Designing a minibinder for FadM

FadM is a bacterial long-chain acyl-CoA thioesterase. Its site combines helical residues (N24, A25, L28, N29, E32), strand residues from P56 to Y65, and loop residues F19, R66 and E118.

Target sequence: MATIFTTRLNVRSYELDSFGHVNNATYLNYLEYARGDYLRQRGLSFADFHQWDARPYVVHVEISYRTSCRVHDDLEIRGWISAWSRTGFVMSYELFNHSSGRLAAAAQMKFAFVNQSEKVVRIPAPFREKMQ

The 88-residue starting binder: MRRRARRLTEEEYFEFFEREYRRLLREGFAEEVARVMAFIEAKDVMLRAVGYDGPYTFRVDLGDMSEEGVRRKLRRFAREADRLGRAQ

This is the structural model for those sequences.
């Protein structure tokens, strides 16, 4: 049974294209922000990854855009780890727009753990223990 | 009334990807995240060039990020975009 993490944010004016909509690539920034917040919720930080010489590295992304977001929209980003392997995991996301009442996007991001040389390594046990 | 974006050549799409990737690095994104973002931007331009405005799930795989690997991924998507434009 996977833990469901959540993060809230508001769309800022400088995140928009010339027509007032969030650029498709900008959603990746929101997912990265959310994942950072999920780590903090579990007491993890970049210092831990540095100490372990093992950090998540994005290897595959699927993202489906459902409805666009506008300035000041109130977003809730729900995330959970939907799969584990010895060396990585899949994070699934749903971006819900509370200002419109609609699902804005859904995504899956596949990660491998890598060292400083970007060689694949095993998931550090403390990471799995804290993020389960 | 609605005009399409200009269709780019394979080399122009590659140059667009590289330019956006470098811009995103300057903005402080991690290398792999900047690559995903730049791929999404390039793919979105390709869809607009063929007039496709329907739902789409972008899939980005970061295997083989050599120059030829990137060019192959962009070429593959350009063919997919052309197919979507014809079916629409």
């Amino acid at each position: 049974m996977a833990t469901i993490f959540t993060t809230r944010l508001n769309v800022r004016s400088y995140e928009l294209d010339s027509f007032g909509h969030v650029n498709n690539a900008t959603y990746l920034n929101y997912l990265e922000y959310a994942r950072g917040d999920y780590l903090r919720q579990r007491g993890l930080s970049f210092a831990d990854f540095h100490q372990w010489d093992a950090r998540p590295y994005v290897v595959h992304v699927e993202i489906s855009y459902r409805t666009s977001c506008r300035v000041h929209d109130d977003l809730e980003i729900r995330g959970w780890i939907s799969a584990w392997s010895r060396t990585g995991f899949v994070m699934s996301y749903e971006l819900f727009n509370h200002s419109s009442g609609r699902l804005a996007a859904a995504a899956q991001m596949k990660f491998a753990f890598v060292n400083q040389s970007e060689k694949v390594v095993r998931i550090p046990a403390p990471f799995r223990e804290k993020m389960q | 009334m609605r005009r399409r974006a200009r269709r780019l050549t394979e080399e122009e799409y590659f140059e667009f990807f590289e330019r956006e990737y470098r811009r995103l690095l300057r903005e402080g994104f991690a290398e792999e995240v900047a690559r995903v973002m730049a791929f999404i931007e390039a793919k979105d331009v390709m869809l607009r060039a063929v007039g496709y405005d329907g739902p789409y799930t972008f899939r980005v795989d970061l295997g083989d990020m050599s120059e030829e690997g990137v060019r192959r991924k962009l070429r593959r998507f350009a063919r997919e975009a052309d197919r979507l434009g014809r079916a629409q």

All structures and outcomes here are computed, so every effect on binding is a prediction. Each step makes one substitution in the binder and is compared with the working design, the best so far.

How does F29S affect predicted recognition of the target? Recognition suffers. The binder's loop phenylalanine rests against target N29, whereas serine, probably too short to reach, makes no lasting contact.

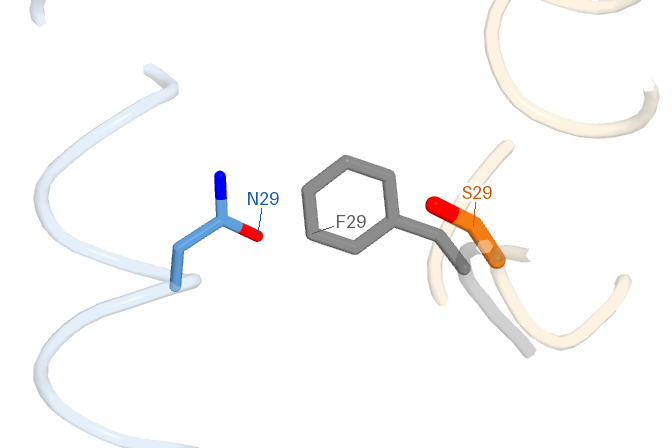
F29S beside target N29, with the old side chain gray, the new one orange and target residues blue. In every panel, a dashed line is a polar contact in that particular model; some don't hold up in repeat predictions, and the text doesn't count them.

Does predicted binding go down after M37L? Yes, sharply. Methionine in the binder's second helix covers target A25 and L28. Leucine keeps only L28, and binder F29 loses target N29, although binder T57 gains target I63. A branched side chain may fit less well than flexible methionine.

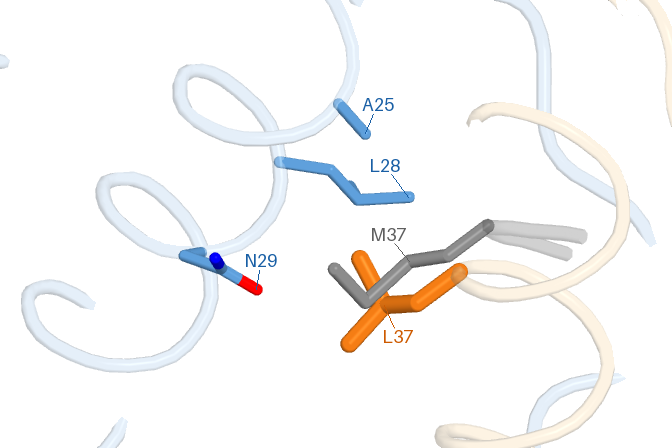
M37L with target A25, L28 and N29.

Does V36A bring stronger predicted binding than the working design? No, the two are about equal. Valine in the same helix sits against target L28 and V61, which alanine only grazes. That packing appears dispensable, but the working design keeps valine.

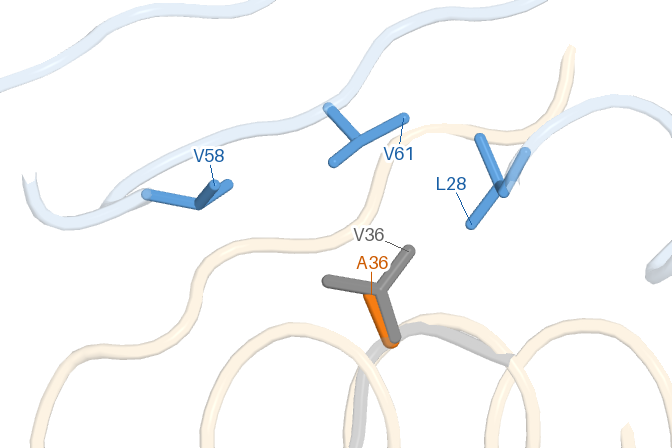
V36A with target L28, V58 and V61.

What does R59H do to modelled recognition? Recognition declines. Arginine on the binder's first strand lies along target E62 and forms a salt bridge with it. Histidine, shorter and mostly uncharged, keeps the contact without the bridge, a likely reason for the loss.

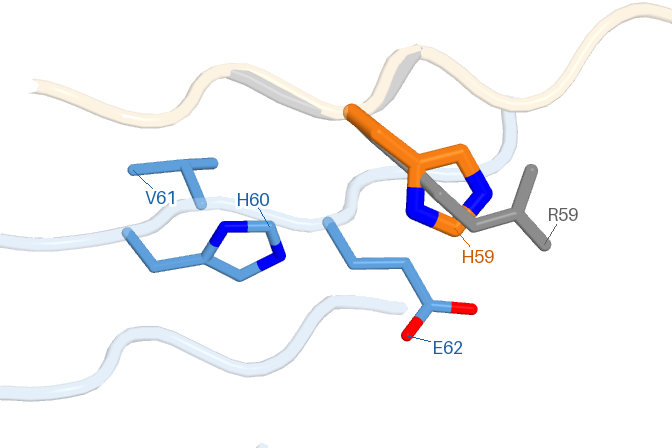
R59H with target H60, V61 and E62.

Is binding expected to fall with F58H? Yes, it falls. This binder strand residue contacts target N24 and Y65 and shares a backbone hydrogen bond with target I63. Histidine retains Y65 and the bond, but its smaller, more polar ring loses N24, which may explain the decline.

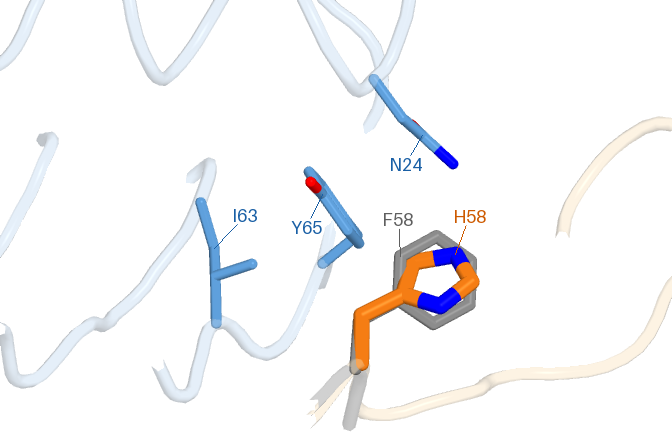
F58H with target N24, I63 and Y65.

Is R59M predicted to bind more strongly than the working design? No, binding weakens. Methionine still lies against target E62 but cannot form a salt bridge, suggesting that a long, flexible chain is insufficient without the charge.

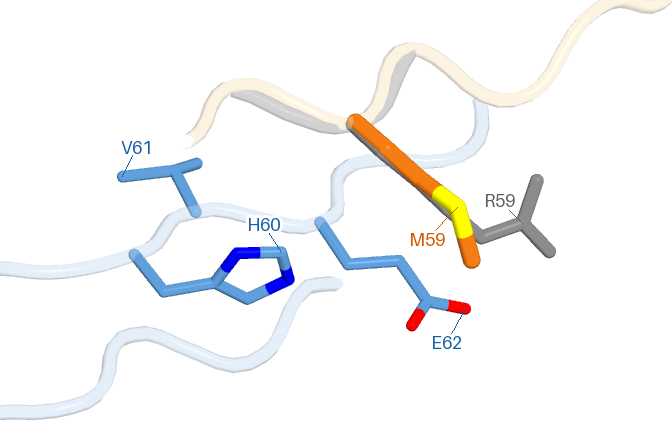
R59M with target H60, V61 and E62.

What is the computed effect of M37E on recognition? Recognition worsens. Glutamate touches target N24 and A25 and hydrogen-bonds to the A25 backbone, but gives up L28. Nearby contacts shift too: binder E32 loses target R55 and Y57, pairs with target R35 and approaches the like-charged target E32. Both replacements for methionine fail to cover A25 and L28 together, which may be what matters.

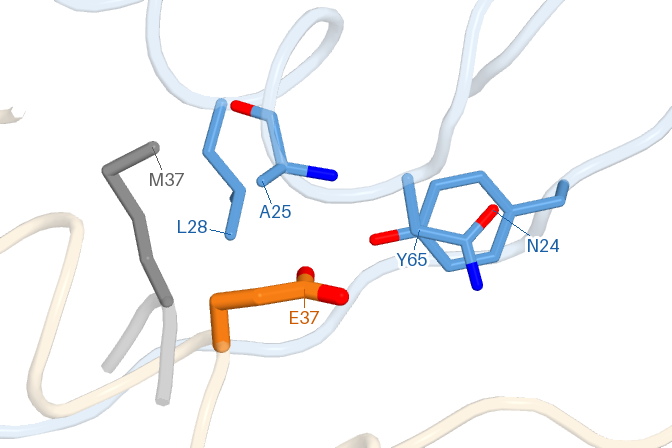
M37E with target N24, A25, L28 and Y65.

Does F29M lower predicted binding? Yes, it does. Methionine is hydrophobic like phenylalanine, yet only brushes target N29. Together with the serine result, this suggests that a broad, flat ring suits the spot.

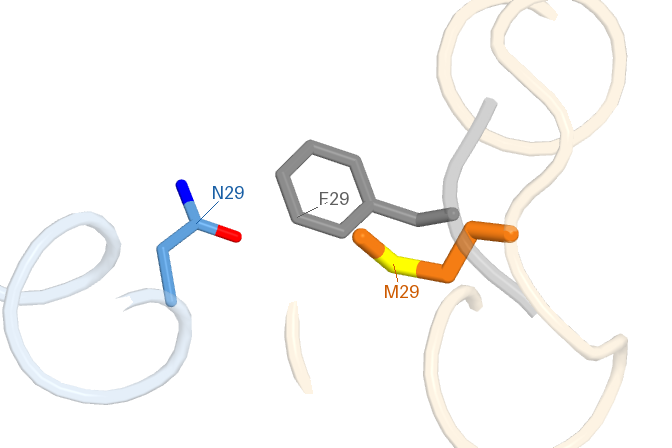
F29M beside target N29.

Does F58Y strengthen modelled binding? No, it roughly matches the working design, which stays unchanged. Tyrosine preserves the contact with target Y65 and the backbone bond to I63, while a hydrogen bond replaces the packing against N24. Either way of engaging N24 seems acceptable.

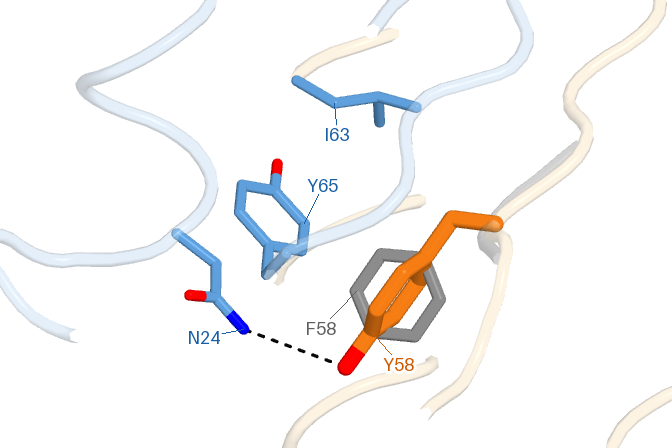
F58Y with target N24, I63 and Y65.

How does predicted recognition respond to R59F? It suffers. Phenylalanine rests on target H60 as well as E62, but the added contact apparently cannot make up for the missing salt bridge.

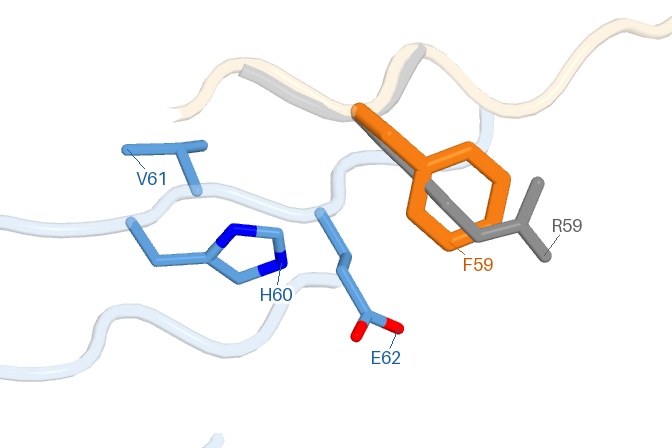
R59F with target H60, V61 and E62.

Does computed binding drop after F58K? Yes, steeply. Lysine keeps the backbone bond to target I63 and the contact with Y65, but loses N24. Histidine does the same at a lower cost, so contacts alone do not explain the size of the drop. Placing a charge where a ring sat may contribute.

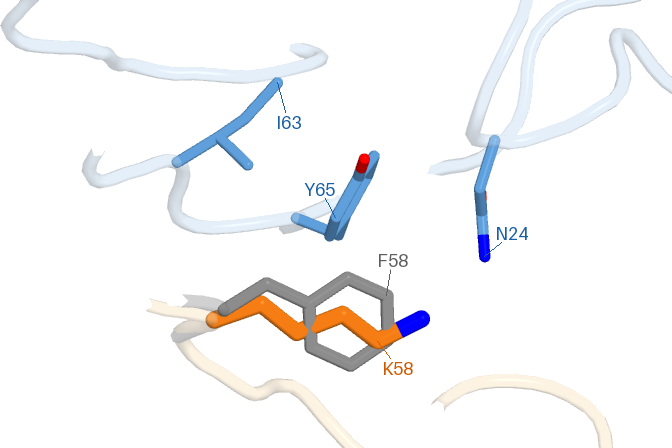
F58K with target N24, I63 and Y65.

Does E32D give stronger predicted binding than the working design? Yes, stronger binding results. Glutamate in the binder's second helix forms a salt bridge with target R55 and lies against Y57 and V58. Aspartate gives up the bridge, keeps both contacts and adds a hydrogen bond to the V58 backbone. The shorter chain seems better placed to meet the target strand. E32D is carried into the working design.

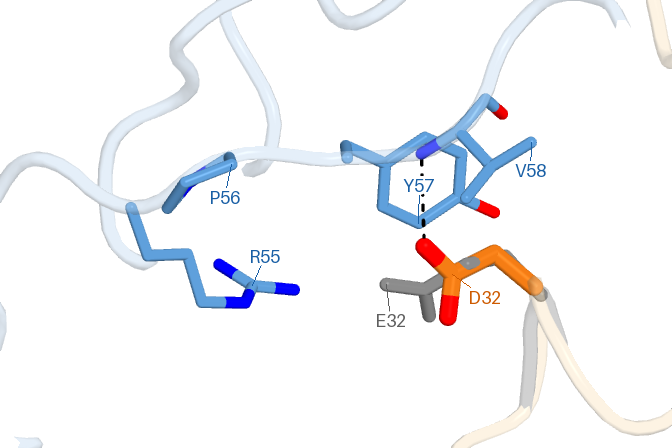
E32D with target R55, P56, Y57 and V58.

What effect does R3E have on modelled recognition? Recognition looks essentially the same. Arginine in this binder loop skims target F19, and glutamate settles more fully against it. Neither the added contact nor the reversed charge seems to matter much, and the substitution is not kept.

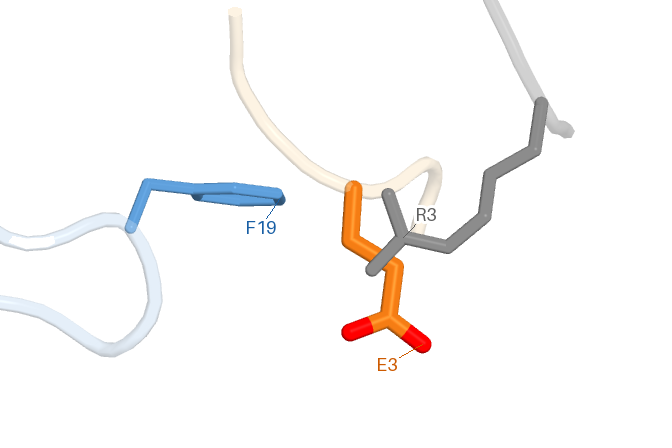
R3E near target F19, with the old binder laid onto the new pose.

Is binding predicted to go down with V60Q? Yes, by a wide margin. Valine on the binder's strand hydrogen-bonds through its backbone to target H60 and V61. The glutamine variant has no reliable modelled placement, so its contacts are unknown. Losing a compact, strand-favoring residue may unsettle the pairing or the binder's fold.

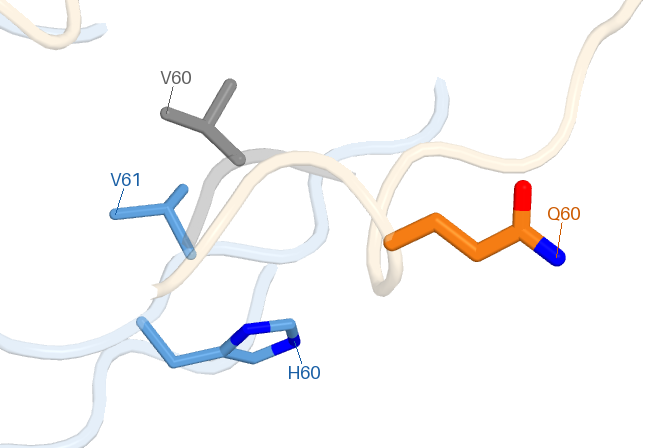
V60Q with target H60 and V61, the variant laid onto the earlier design's pose.

Does R59Y improve on the working design's predicted binding? No, binding weakens greatly. Tyrosine touches target E62 but, like histidine, methionine and phenylalanine, forms no salt bridge. The contacts do not show why this loss is larger.

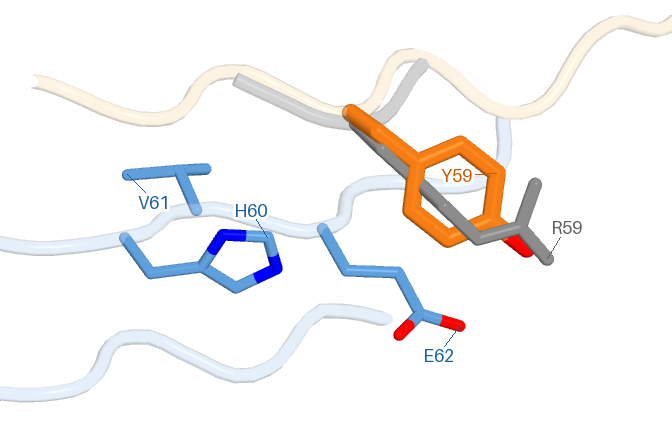
R59Y with target H60, V61 and E62.

How does Y56H change computed recognition? Recognition improves. Tyrosine on the binder's strand only grazes target I63, S64 and Y65. Histidine lies against Y65 and forms a backbone hydrogen bond with it, so the smaller ring may let the strands pair further. Binder D44 and R59 gain packing against target N24 and H60 respectively, while binder T57 and F58 lose theirs against target S64 and Y65. Y56H joins E32D in the working design.

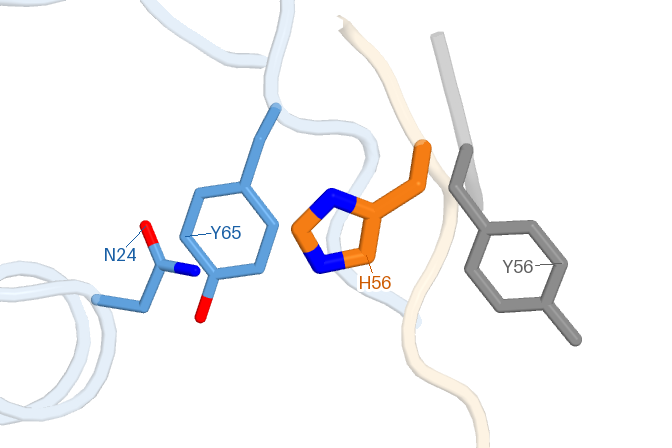
Y56H with target N24 and Y65.

Does D32N reduce predicted binding? No, it stays about level. Asparagine keeps the contacts with target Y57 and V58 and the hydrogen bond to the V58 backbone, although binder R35 loses its hydrogen bond to target Y57. Length and hydrogen bonding therefore seem more important here than negative charge. The working design keeps aspartate.

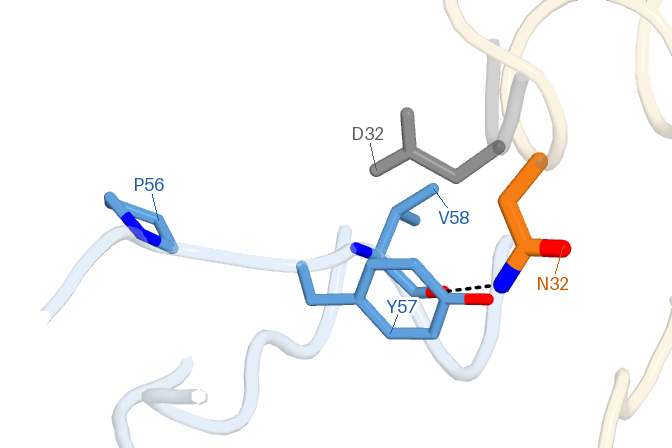
D32N with target P56, Y57 and V58.

The best design overall is E32D/Y56H. It is predicted to bind far better than the start, and its interface is modelled with confidence.

Its sequence: MRRRARRLTEEEYFEFFEREYRRLLREGFAEDVARVMAFIEAKDVMLRAVGYDGPHTFRVDLGDMSEEGVRRKLRRFAREADRLGRAQ

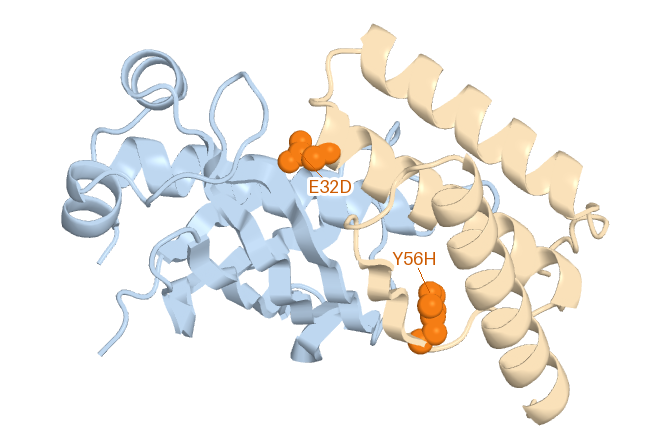
The whole final complex, with the target pale blue, the binder pale orange and the side chains that differ from the start as orange spheres.

For FadM, the predictions favor a binder that pairs backbone to backbone with target V59, V61, I63 and Y65, using binder L62, V60, F58 and H56 respectively. Along this stretch of the binder, they prefer histidine to tyrosine at 56, phenylalanine or tyrosine at 58, valine at 60, and arginine at 59 to meet target E62.

Elsewhere in the binder, they favor a short hydrogen-bonding side chain at 32, aspartate or asparagine, to reach the backbone of target V58. They also favor methionine at 37 across target A25 and L28, and phenylalanine at 29 against target N29. Binder positions 3 and 36 tolerate the substitutions tried.

The predictions argue against removing the positive charge at binder position 59, and against serine or methionine at 29, leucine or glutamate at 37, histidine or lysine at 58, and glutamine at 60.